Engineer: The target is human SH2 domain-containing protein 1B: MDLPYYHGRLTKQDCETLLLKEGVDGNFLLRDSESIPGVLCLCVSFKNIVYTYRIFREKHGYYRIQTAEGSPKQVFPSLKELISKFEKPNQGMVVHLLKPIKRTSPSLRWRGLKLELETFVNSNSDYVDVLP

The starting design is a 94-residue minibinder: SEEARRRERERMAEIAALIREFLNSVALSPEIKELGERVIAHAERGETDFMLVFLGVYIRELRRALRESGSPEARAKLHEFLRRLLDIADADDD

Modelled complex:
């Protein structure tokens, strides 16, 4: 699966950490379900809560997002089309999808970490901050 | 390359060991300690992507927590921890 917002076996706890610490309302990602093999979880942040929507693989390569009992089934030929629908407001999610949380390559992550650490280490030697 | 993969594994192991040492040296909330343990677990499972993402989160949470309620001694230990992390991140970049 080549989607930049698919995080594979990211745990529910790690997903919540990412969406609640590094995102705002409407930030989203996809991950594997921890409990049901082959099921995907579409996770979106809203007012400091992560809402999780299950996505099932259907026959013929289609995807079905879980809907309320009695509601019409929503089935899509691809994950991209599923995501595109829910990027529109008022489609039945707690908030429409606004910004994908993308995976970053390890090499870019190492560079970013190094730069961040250089800032903290070099600027924090002997100073005491004035507290607000 | 195989050399690059070996160096990557070595850096992850060094980071895991450093976090374990730090967790034992400073009083931290259960929430912050658990986050550090998750970074260690990712490193031990060879999950470089997740380890680096959550290491970044861990560093930010440590700095926030110890700036707000850490003793001068705890803040000095944090500075040394970050310095040693930087040394690991810089190792053999050539």
């Amino acid at each position: 699966m080549d989607l930049p917002y698919y995080h594979g076996r990211l745990t529910k706890q790690d997903c919540e950490t990412l969406l609640l610490k590094e995102g705002v309302d409407g930030n989203f990602l996809l991950r594997d379900s921890e409990s049901i093999p082959g099921v995907l979880c579409l996770c979106v942040s809203f007012k400091n809560i992560v809402y999780t929507y299950r996505i099932f693989r259907e026959k013929h390569g289609y995807y079905r997002i879980q809907t309320a009992e009695g509601s019409p089934k929503q089935v899509f030929p691809s994950l991209k089309e599923l995501i595109s629908k829910f990027e529109k407001p008022n489609q039945g999610m707690v908030v429409h999808l606004l910004k994908p949380i993308k995976r970053t390559s390890p090499s870019l992550r190492w560079r970013g970490l190094k730069l961040e650490l250089e800032t903290f280490v070099n600027s924090n030697s002997d100073y005491v901050d004035v507290l607000p | 390359s195989e050399e690059a993969r070996r160096r990557e594994r070595e850096r992850m192991a060094e980071i895991a060991a450093l976090i374990r040492e730090f967790l034992n040296s400073v009083a931290l909330s259960p929430e912050i300690k658990e986050l550090g343990e998750r970074v260690i677990a990712h490193a031990e499972r060879g999950e470089t992507d997740f380890m680096l993402v959550f290491l970044g989160v861990y560093i930010r949470e440590l700095r926030r927590a110890l700036r707000e309620s850490g003793s001068p001694e705890a803040r000095a230990k944090l500075h040394e921890f970050l310095r040693r992390l930087l040394d690991i991140a810089d190792a053999d970049d050539d």

How does it sit?

Analyst: Every structure and outcome here is computed, not measured. Binder helix 3 lays F50, V53 and F54 against the target's L10 to L18 region, and L52, L55 and I59 along its P106 to F120 stretch. Helix 4 adds leucines around target L117 and salt bridges to K114. Helix 2 makes polar contacts around target D14, while helix 1 touches W110.

Engineer: What about H to Y at position 42 in helix 2, with I to V at 59 in helix 3?

Analyst: The variant underperforms in silico. Y42 keeps the hydrogen bond to target D14 and adds packing, while V59 touches target L117 as well as F120. Binder M51 loses target W110, though. The start remains the baseline.

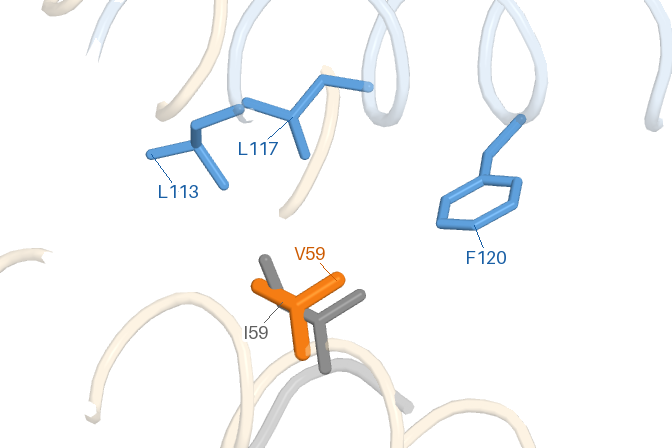
I to V at 59 near target L113, L117 and F120, with the old side chain gray, the new orange and target residues blue. In every panel, a dashed line is a polar contact in that particular model; the description keeps to bonds found in a majority of the models.

Engineer: And R to N at position 38, in helix 2?

Analyst: Predicted binding is stronger, making this the baseline. Arginine forms a salt bridge with target D14 and also contacts Q13 and T17; asparagine simply hydrogen-bonds to D14. A shorter side chain may cost less to hold still, but the contacts alone don't explain the gain.

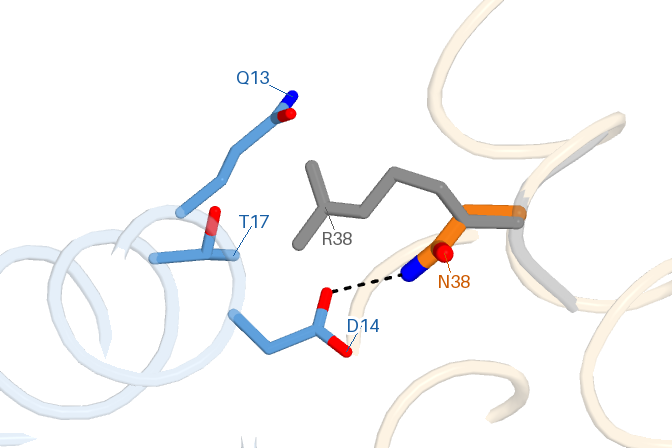
R to N at 38, with target Q13, D14 and T17.

Engineer: V to A at 57 and R to K at 63, both in helix 3?

Analyst: That is far inferior by the score. In the baseline, V57 grazes target T17 and K21, and R63 rests on target F120. The variant has no reliable docked structure, so the cause is unclear.

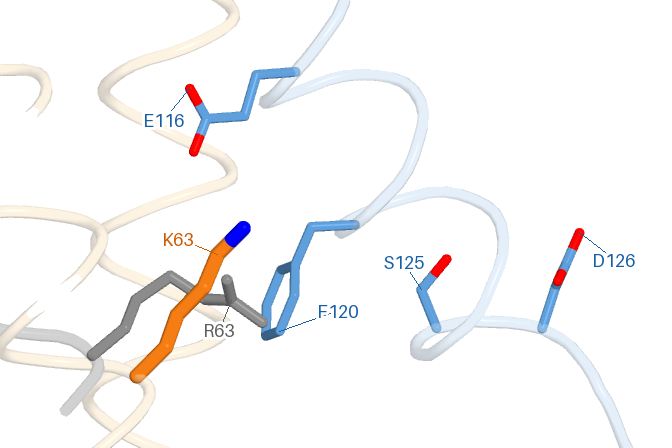
R to K at 63, with target E116, F120, S125 and D126.

Engineer: H to R at 42, with L to V at 55 in helix 3?

Analyst: The modelled interaction gets much weaker. H42 ordinarily hydrogen-bonds to target D14, and L55 lies against target L113. With both replaced, the binder cannot be placed confidently, and neither mutation can be singled out.

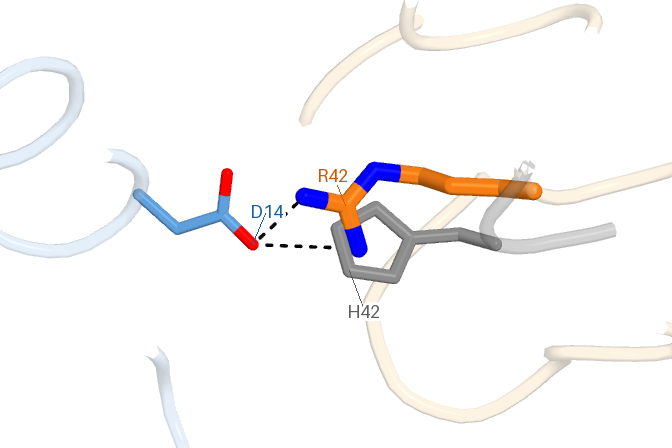
H to R at 42, with target D14.

Engineer: D to F at 49 in helix 3, plus A to V at 89 in helix 4?

Analyst: The pair is expected to reduce affinity. F49 trades target P106 for H7, R103, T104 and R109, and V89 adds target L113 and L117 to alanine's W110 and K114. Losses elsewhere, including binder R60's salt bridge to target E116, may outweigh that packing.

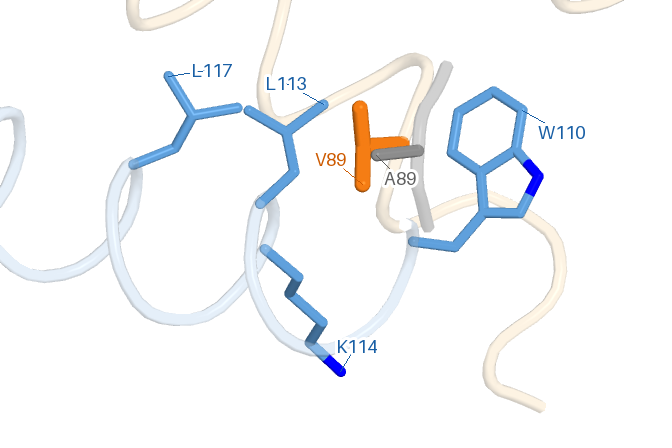
A to V at 89, with target W110, L113, K114 and L117.

Engineer: D to W at 49, with V to H at 57?

Analyst: Predicted binding is weaker. W49 reaches target H7, R103 and R109 and hydrogen-bonds to T104, but H57 finds no lasting partner. The binder shifts, and its N38 and H42 lose their hydrogen bonds to target D14, a plausible cost.

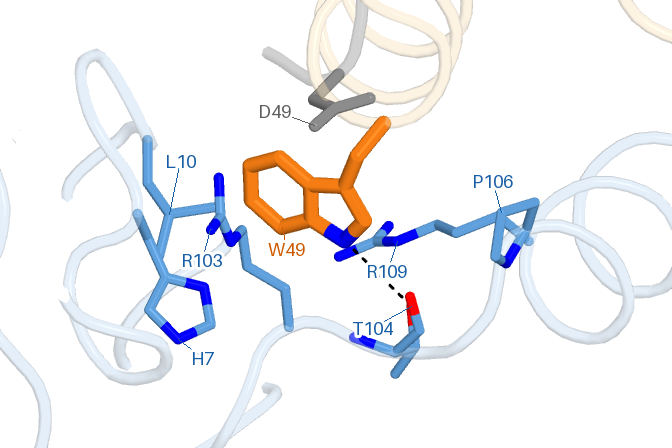
D to W at 49, with target H7, R103, T104 and R109.

Engineer: R to V at 60 in helix 3, and L to V at 86 in helix 4?

Analyst: This underperforms badly in silico. V60 cannot keep the salt bridge to target E116, and V86 retains target L117 but loses K114 and E118. Other helix 4 contacts go too, suggesting that reach matters along this face.

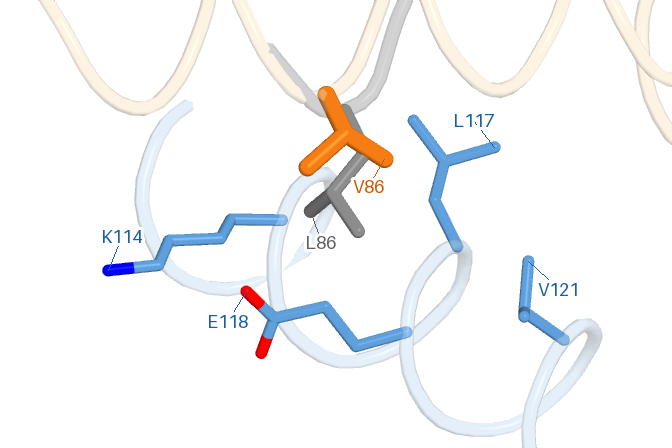
L to V at 86, with target K114, L117, E118 and V121.

Engineer: R to K at 11, in helix 1?

Analyst: It is about level by the score, so the baseline keeps arginine. Either long, positive side chain lies against target W110, apparently serving equally well.

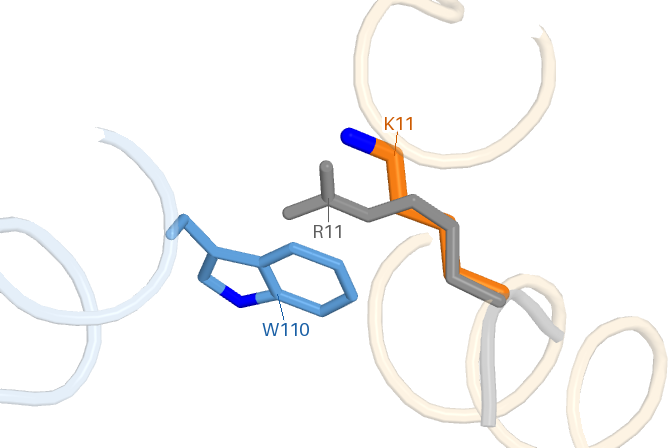
R to K at 11, with target W110.

Engineer: E to R at 34 in helix 2, with D to Y at 49?

Analyst: Predicted binding is much stronger, and both join the baseline. Where aspartate touches target P106, tyrosine lies against R103, T104 and R109 and hydrogen-bonds to the T104 backbone. Aromatic rings suit arginine's flat end, although the phenylalanine and tryptophan variants show that a ring guarantees nothing. R34 gives up a hydrogen bond to target Q13, while binder E31 gains a salt bridge to target K21. Either mutation could contribute.

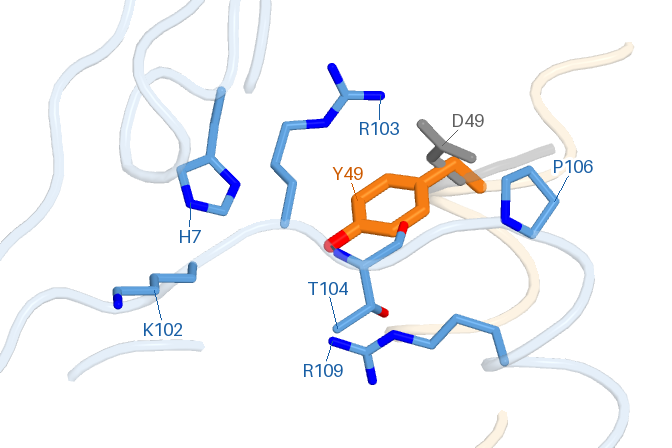
D to Y at 49, with target R103, T104, P106 and R109.

Engineer: H to R at 42 on its own?

Analyst: It is expected to reduce affinity sharply. The hydrogen bond to target D14 becomes a salt bridge, but binder N38 loses that same partner, and binder E31 and Y49 lose target K21 and R103, respectively. Arginine seems to disturb more than it adds.

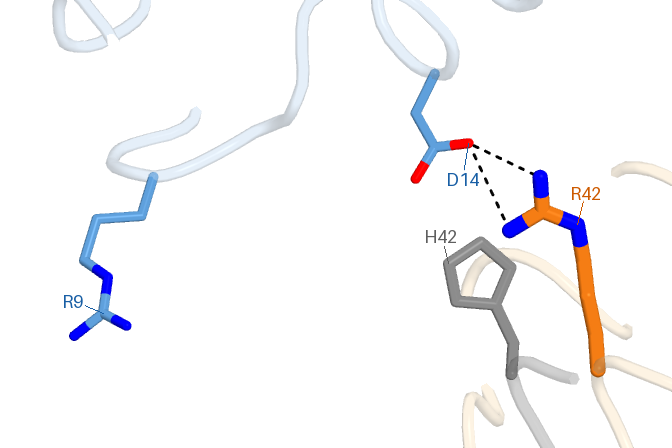
H to R at 42, with target R9 and D14.

Engineer: N to R at 38, with H to Y at 42?

Analyst: The variant is inferior by the score. R38 replaces a hydrogen bond to target D14 with a salt bridge, and Y42 adds packing there, but binder F54 loses target L18. This fits the earlier preference for asparagine without isolating it.

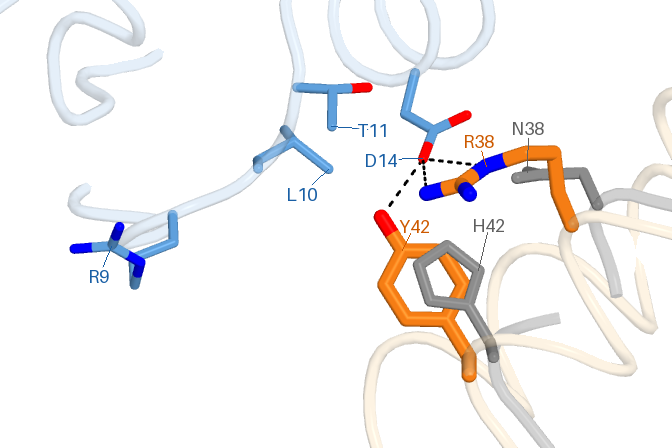
N to R at 38 and H to Y at 42, with target R9, L10, T11 and D14.

Engineer: E to V at 8, in helix 1?

Analyst: The modelled interaction gets weaker. In this baseline, E8 hydrogen-bonds to target W110. Valine's side chain cannot, and makes no persistent contact, which probably explains the decline.

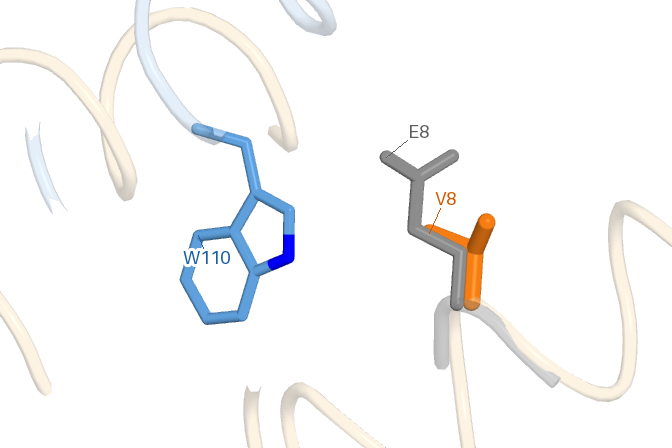
E to V at 8, with target W110.

Engineer: Y to E at 49 and F to Q at 50, in helix 3?

Analyst: They underperform in silico. E49 swaps tyrosine's contacts for a salt bridge to target R103 and packing against P106, while Q50 loses phenylalanine's contact with target L10. Charge pairing apparently cannot make up for both rings.

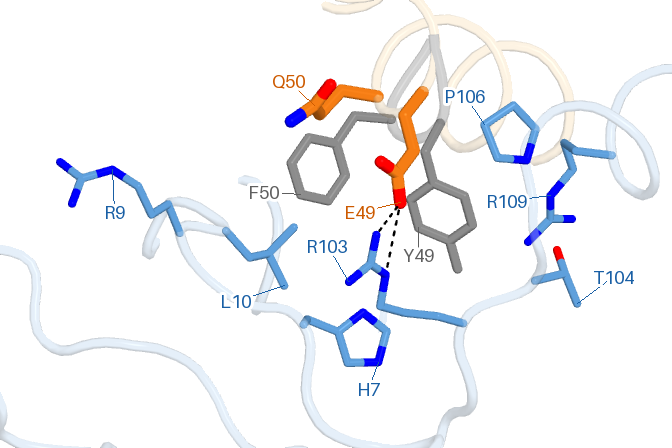
Y to E at 49 and F to Q at 50, with target L10, R103, T104, P106 and R109.

Engineer: L to V at 52 in helix 3, with H to E at 79 in helix 4?

Analyst: Predicted binding is slightly weaker. V52 keeps target R109 and W110 and adds L113. E79 exchanges target V121, D126 and Y127 for N124, and binder L82 loses its packing, so helix 4 may sit less snugly.

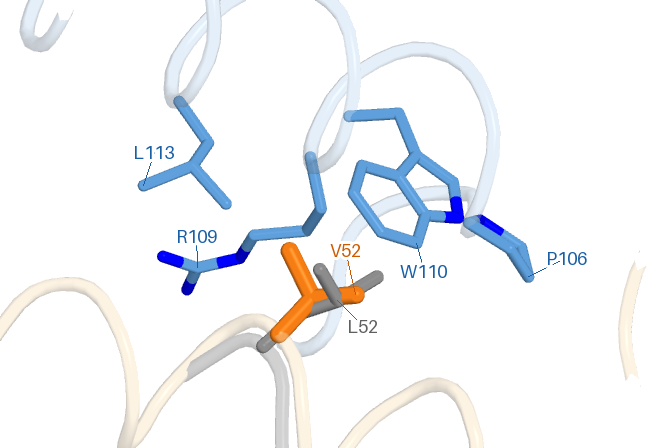
L to V at 52, with target P106, R109, W110 and L113.

Engineer: H to Y at 42, with A to V at 89?

Analyst: This narrowly outperforms the baseline in silico and replaces it. Y42 adds packing to the hydrogen bond with target D14. V89 extends beyond target W110 and K114 to L113 and L117, plausibly filling hydrophobic space. Both mutations also appear in underperforming variants, so context seems to matter.

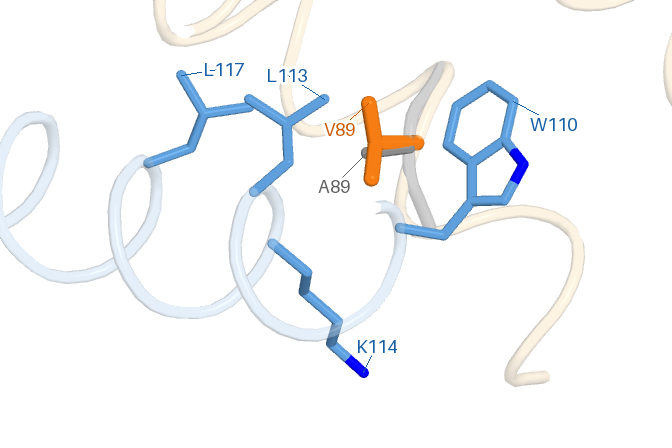
A to V at 89, with target W110, L113, K114 and L117.

Engineer: N to R at 38, with D to S at 90 in helix 4?

Analyst: That is inferior by the score. R38 again turns the hydrogen bond to target D14 into a salt bridge. Serine removes a negative charge near target E118, but sacrifices the salt bridge to K114. Either mutation could be responsible.

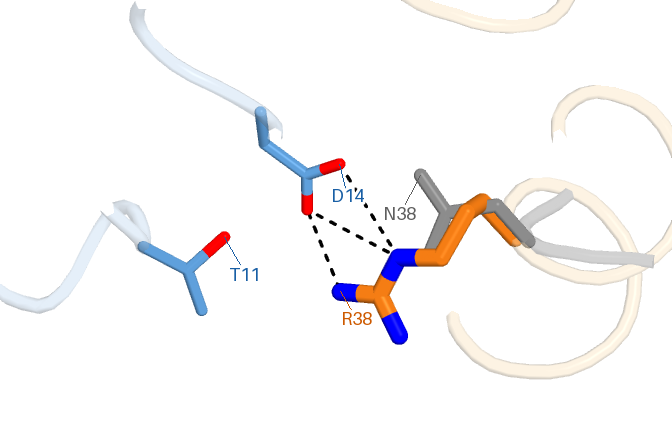
N to R at 38, with target T11 and D14.

Engineer: Which design is best overall?

Analyst: The one carrying E to R at 34, R to N at 38, H to Y at 42, D to Y at 49 and A to V at 89. Its interface is confidently modelled, with predicted binding far stronger than the start's: SEEARRRERERMAEIAALIREFLNSVALSPEIKRLGENVIAYAERGETYFMLVFLGVYIRELRRALRESGSPEARAKLHEFLRRLLDIVDADDD

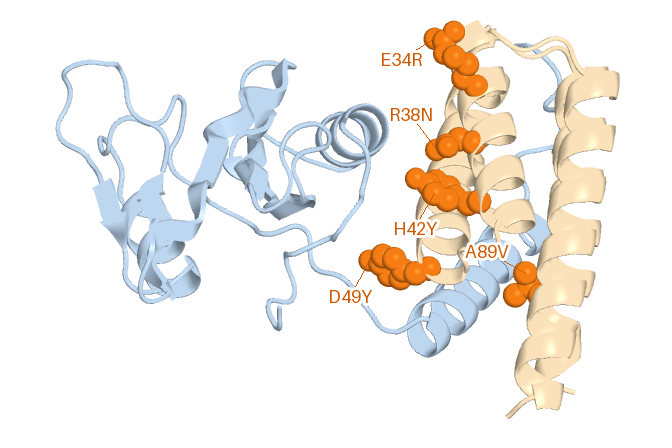
The final complex, with the target pale blue, the binder pale orange and mutated side chains as orange spheres.

Engineer: What does this target want from a binder?

Analyst: The predictions favor hydrophobic coverage of two patches: binder F50, V53 and F54 around target L10 and L18, and binder L52, L55, I59, L82, L85, L86 and V89 along target W110 to V121. Around these, they favor tyrosine at 49, tested alongside arginine at 34, and neutral hydrogen-bond donors at 38 and 42 facing target D14. They also support keeping binder E8, R60 and D90 as partners for target W110, E116 and K114. They disfavor arginine at 38 or 42, despite the opposite charge nearby, as well as replacing both rings at 49 and 50, or shrinking 57 with 63, or 60 with 86.